Q: How can a nanobody grip a site where exposed strand backbone, greasy side chains and positive charges lie side by side? The target is a CxxH/CxxC protein, possibly just one domain of it.

Target sequence: MARLLCKCGEYLSTVEAPNDVQLHVYTDKEWDDIINMGDLIDPLSIPDPKNEVWHCTNCGRIYVFNEDNTVKRIYSLEEDTEK

Starting nanobody: EVQLLESGGGEVQPGGSLRLSCAASGFTISNYALSWYRQAPGKQREWVSTIVTSGSTFYAESVKGRFTISRDNAKNTLYLQMSSLRAEDTAVYYCAAENAREYDDVYIIGDDDNYWGQGTLVTVKP

A: It has to replace the water it displaces, offering hydrogen bonds to the backbone, hydrophobic cover to the greasy groups and polar partners to the charges. All structures and binding outcomes here are computed, and none is measured. Residues are numbered sequentially along each chain, without an antibody numbering scheme.

Q: How does the starting design sit?

A: In its CDR3 loop, Y107 and I109 form backbone-to-backbone hydrogen bonds with target L5 and R3, respectively. Binder E98 and D111 make salt bridges to R3, and D104 makes one to target K7. Framework W47 and CDR2 residues T50 and F58 gather around target L5.

Q: What does G110E in the binder's CDR3 do?

A: Predicted binding is essentially unchanged, so the starting design remains the running best. Glycine and glutamate both hydrogen-bond to target R3 through their backbone, and the added carboxylate finds no partner.

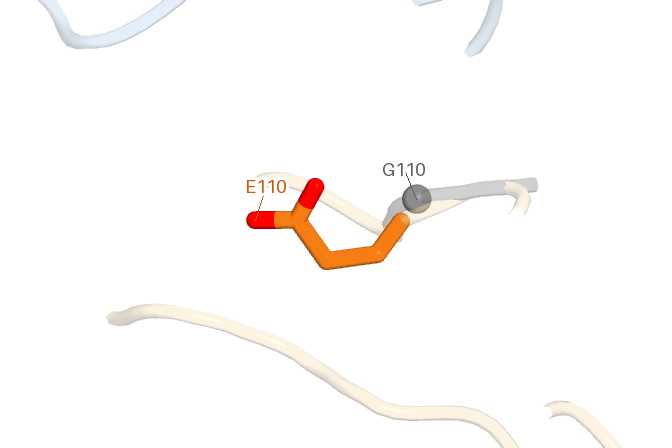
G110E, with no target residue near enough to draw; close-ups show the old side chain in gray, the new one in orange and target residues in blue. Each close-up shows one of several predicted models, with close polar atoms joined by dashes; only those that persist from model to model count as bonds in the text.

Q: And D105G, in the same loop?

A: Predicted binding is stronger, and this becomes the running best. Both residues only graze target L5 and K7, so the contacts do not explain the gain. Glycine may let the loop adopt a shape that is harder to reach with a side chain.

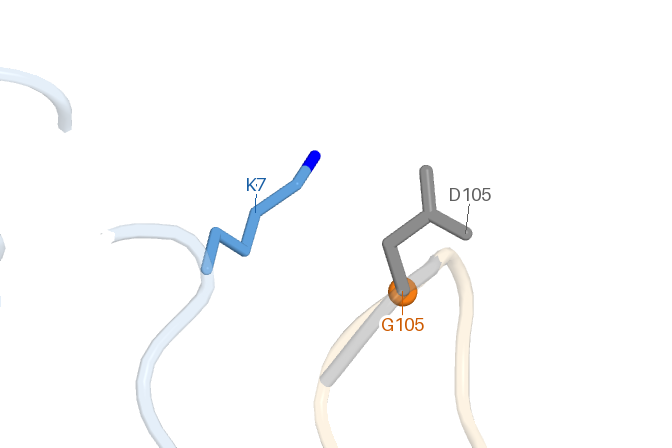
D105G beside target K7.

Q: What about E98W/I109E, both in CDR3?

A: The pair is strongly disfavored by the calculation. Beforehand, E98 pairs with target R3 and I109 rests against R3 and L5; afterward, the binder cannot be placed reliably. Losing a salt bridge and putting a charge beside leucine could each be costly, but this trial cannot separate them.

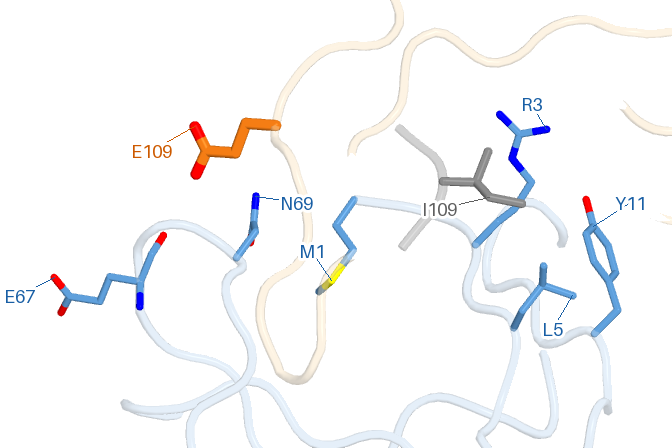
I109E laid onto the earlier design's pose, with target M1, R3, L5, Y11, E67 and N69.

Q: How does F58N/G105A, spanning CDR2 and CDR3, fare?

A: It is a much poorer predicted binder, with no dependable bound arrangement. F58 covers target L5 and G9 with a broad ring that small, polar asparagine probably cannot replace. Alanine might also restrict the loop where G105 skims target L5 and K7, so neither substitution takes sole blame.

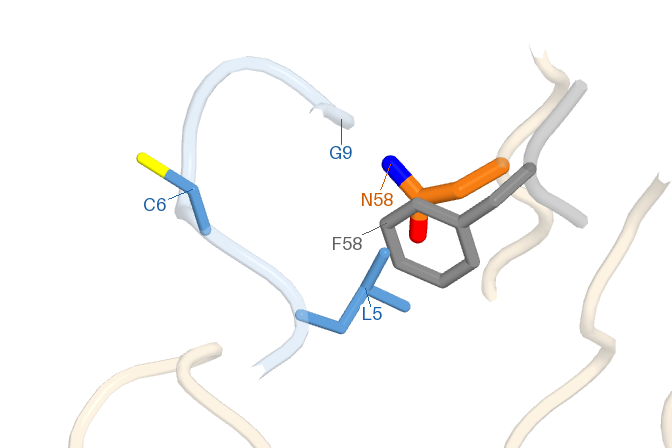
F58N with target L5, C6 and G9.

Q: What happens with I109S alone?

A: Predicted binding is weaker. Isoleucine bonds to the backbone of target R3 and lies against R3 and L5, whereas the serine variant's placement is uncertain. Serine has the same backbone groups, which suggests that the hydrophobic side chain matters too.

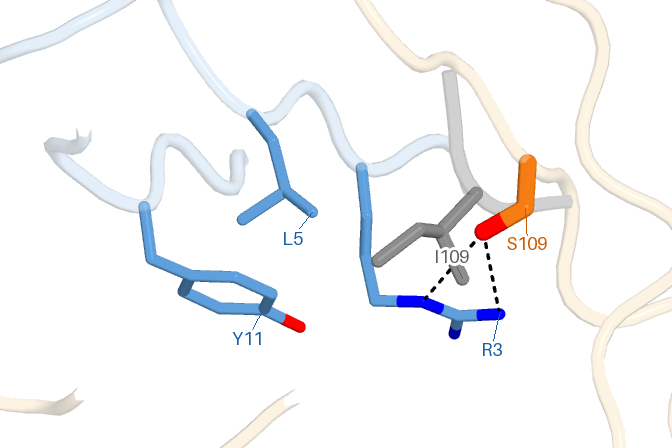
I109S with target R3, L5 and Y11.

Q: And F58W/I109L?

A: The calculation favors it, and both substitutions join D105G in the running best. W58 still covers target L5 and G9 and adds a hydrogen bond to the C6 backbone, as its ring NH allows. L109 keeps isoleucine's contacts and gains backbone hydrogen bonding to target R3. Both preserve hydrophobic character while adjusting shape, and either could supply the gain.

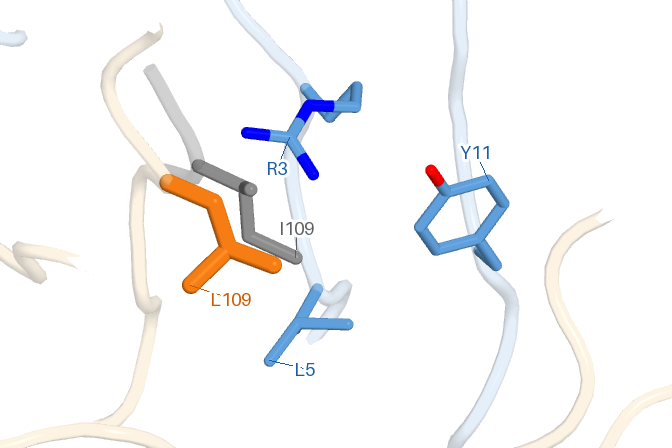
I109L with target R3, L5 and Y11.

Q: What does V106P do in CDR3?

A: It is expected to hurt binding badly. Valine nestles among target L4, K7, Y63 and I74, but the proline variant has no trustworthy docked position. Proline restricts the backbone and lacks an amide hydrogen, so it may distort the neighboring stretch that pairs with the target strand.

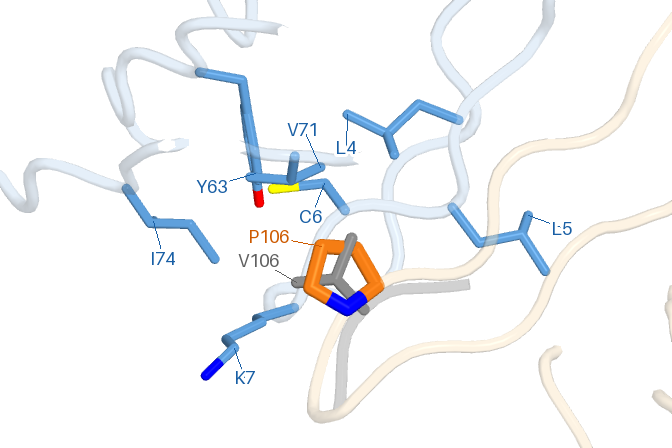
V106P with target L4, L5, C6, K7, Y63, V71 and I74.

Q: How about W58Q in CDR2?

A: Predicted binding is far weaker. Glutamine still reaches target L5 and G9, but the hydrogen bond to the C6 backbone disappears. A flexible polar chain probably also covers this patch less well than a flat aromatic ring.

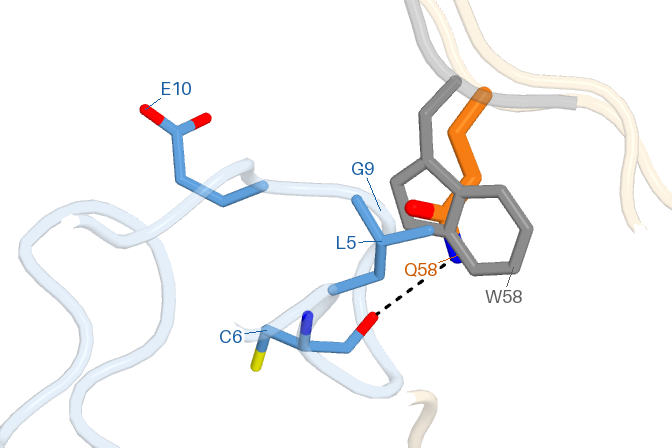
W58Q with target L5, C6, G9 and E10.

Q: What comes of V106A/I108L in CDR3?

A: This is a better predicted binder and becomes the running best. A106 keeps target Y63, gives up L4, K7 and I74, and picks up C6, while residue 108 shifts from target V71 to L4. Elsewhere, binder Y103 and D111 gain hydrogen bonds to the backbones of target V71 and M1, respectively. Y103 also leaves target I74, and D104 loses a backbone hydrogen bond to K7. The loop seems to settle differently, with leucine taking over L4, though neither substitution is tested alone.

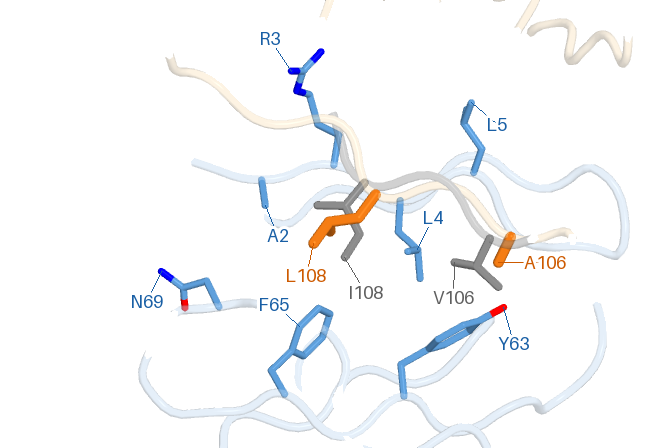
V106A/I108L with target A2, R3, L4, L5, Y63, F65 and N69.

Q: What if W58F restores the original ring?

A: Predicted binding stays about level, and the running best keeps W58. Phenylalanine covers target L5 and G9 without the C6 hydrogen bond, and binder W47 gains contact with L5. That bond therefore looks dispensable, and glutamine's problem was more likely the missing ring.

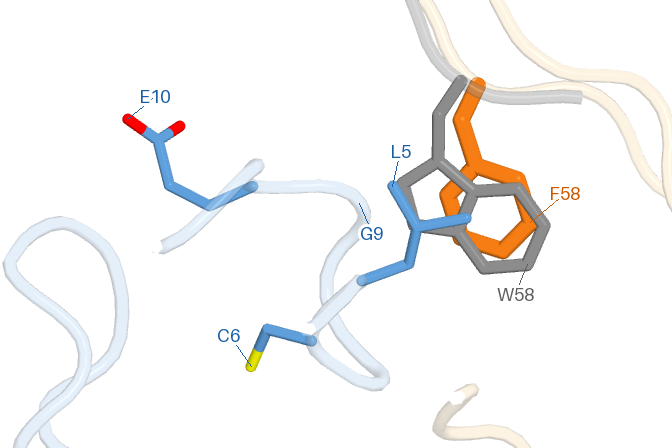
W58F with target L5, C6, G9 and E10.

Q: What is the effect of Y103R in CDR3?

A: The calculation disfavors it heavily. Tyrosine lies against target V71 and bonds to its backbone; arginine does the same and also reaches I74 and the K72 backbone. Binder R101 gains contact with target T70 and D104 regains its backbone bond to K7, while A106 loses target C6. These contacts do not explain so large a drop. One possibility is that a flexible cation is ill suited to the neighborhood of target K72 and R73.

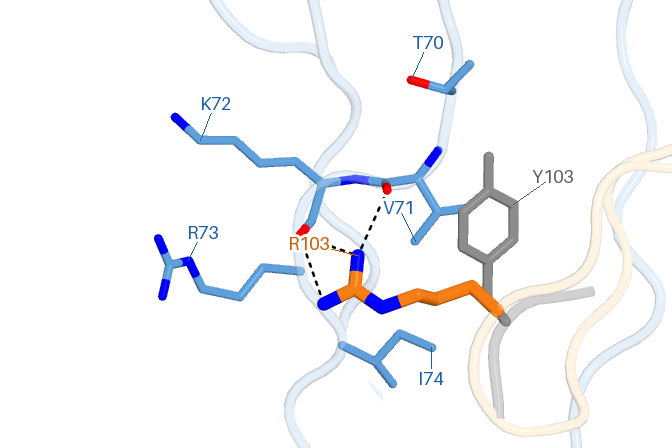
Y103R with target T70, V71, K72, R73 and I74.

Q: And V52L/A106W, in CDR2 and CDR3?

A: Predicted binding falls steeply, and no reliable complex emerges. V52 only brushes target L5, while A106 fits against C6 and Y63. Tryptophan is plausibly too bulky for alanine's space, although V52L may contribute.

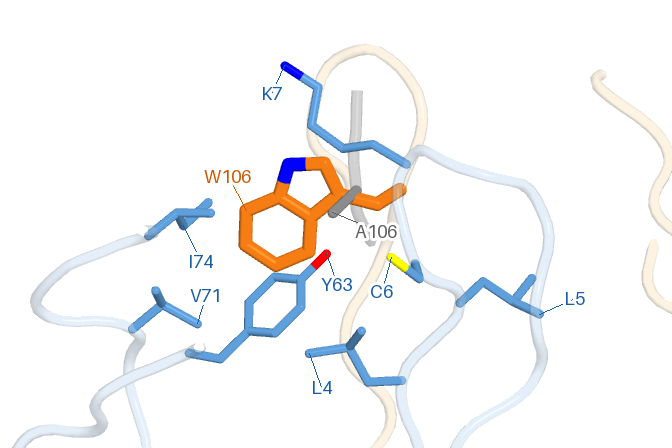
A106W with target L4, L5, C6, K7, Y63, V71 and I74.

Q: How does V52L/G105N compare with the running best?

A: It is a far poorer predicted binder. Residue 52 loses its faint touch on target L5. Where G105 hardly meets target K7, asparagine pairs with its backbone, lies against K7 and I74, and makes a backbone hydrogen bond to Y63. Binder W58 trades its C6 hydrogen bond for packing on target C6 and K7, and W47 gains L5. The added contacts may come at the price of loop strain, but V52L could also be responsible.

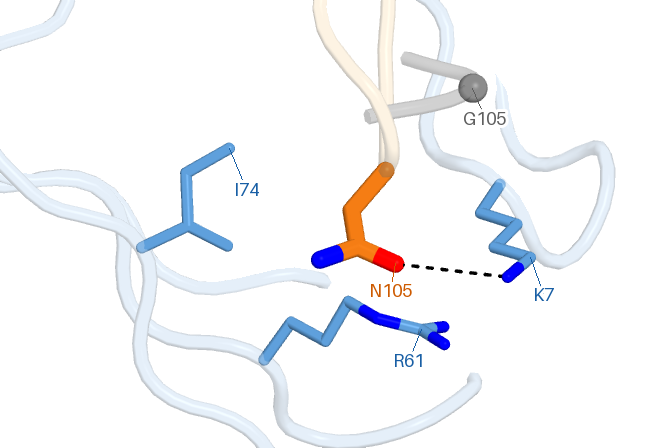
G105N with target K7, R61 and I74.

Q: What about G105D/L109I, which restores two starting residues?

A: Together they are expected to hurt binding. Aspartate presses on target K7 more than glycine does, and isoleucine keeps leucine's contacts with R3 and L5. The contacts offer no clear cause, though the result agrees with the earlier preference for glycine at 105.

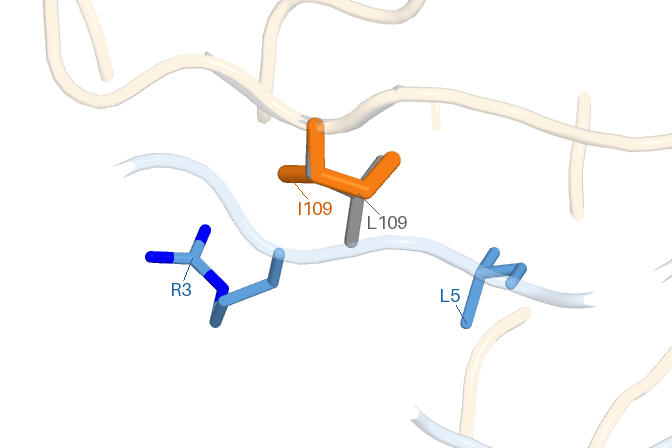
L109I with target R3 and L5.

Q: What does T57I/G110L do?

A: It makes little difference to predicted binding and is not carried forward. Neither residue at CDR2 position 57 holds a lasting contact with the target. L110 keeps the backbone hydrogen bond to target R3, as glutamate did, so the side chain there appears unimportant.

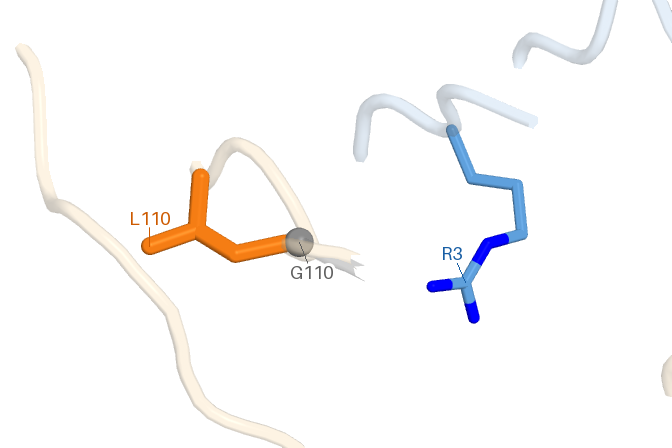
G110L beside target R3.

Q: And S56A/W58F in CDR2?

A: The calculation has no real preference, so the running best stands. Position 56 makes no persistent target contact as serine or alanine. F58 again covers target L5 and G9 without bonding to C6, while binder W47 picks up L5.

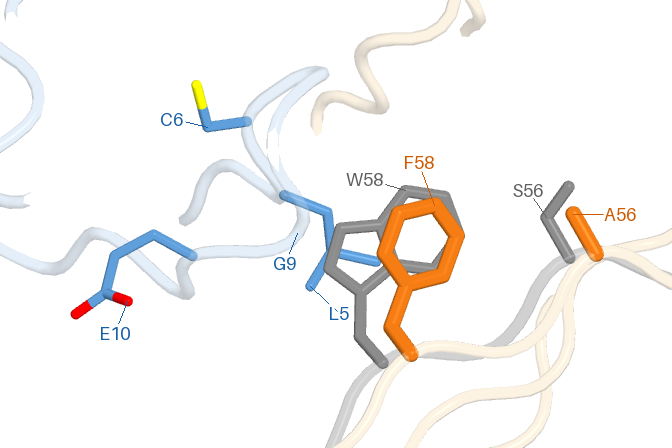
S56A/W58F with target L5, C6, G9 and E10.

Q: Which design is best overall?

A: The one carrying F58W/D105G/V106A/I108L/I109L. Its predicted binding is far stronger than the starting design's, with moderate confidence in the modelled interface.

Its sequence: EVQLLESGGGEVQPGGSLRLSCAASGFTISNYALSWYRQAPGKQREWVSTIVTSGSTWYAESVKGRFTISRDNAKNTLYLQMSSLRAEDTAVYYCAAENAREYDGAYLLGDDDNYWGQGTLVTVKP

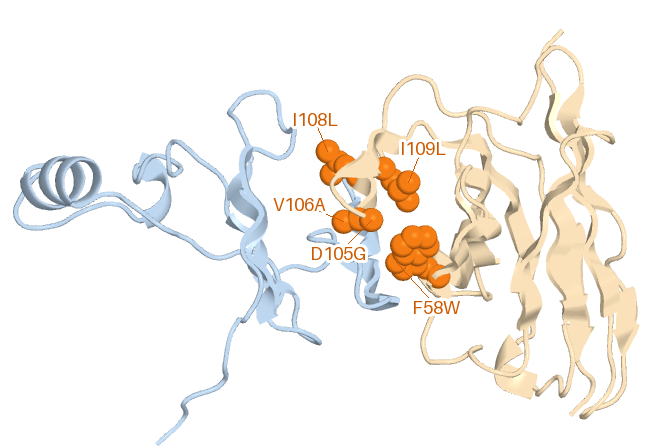
The whole final complex, with the target in pale blue, the binder in pale orange and side chains that differ from the start as orange spheres.

Q: What does this target want from a binder?

A: The predictions favor a CDR3 that pairs its backbone with target R3 and L5 through binder positions 109 and 107, backed by hydrophobic side chains. They prefer an aromatic ring at binder 58, either tryptophan or phenylalanine, over target L5 and G9. At 109 they favor an aliphatic residue, possibly leucine over isoleucine, and at 103 tyrosine over arginine. Binder E98, D111 and D104 supply acidic partners for target R3 and K7, although their individual worth is untested.

Within the loop, the predictions favor glycine at 105 and the combination of alanine at 106 with leucine at 108. Positions 56, 57 and 110 tolerate the substitutions tried. The calculation argues against polar replacements at 58 or 109, and against proline or, probably, great bulk at 106. Extra contacts alone are a poor guide, since variants that gain them can still be much weaker predicted binders.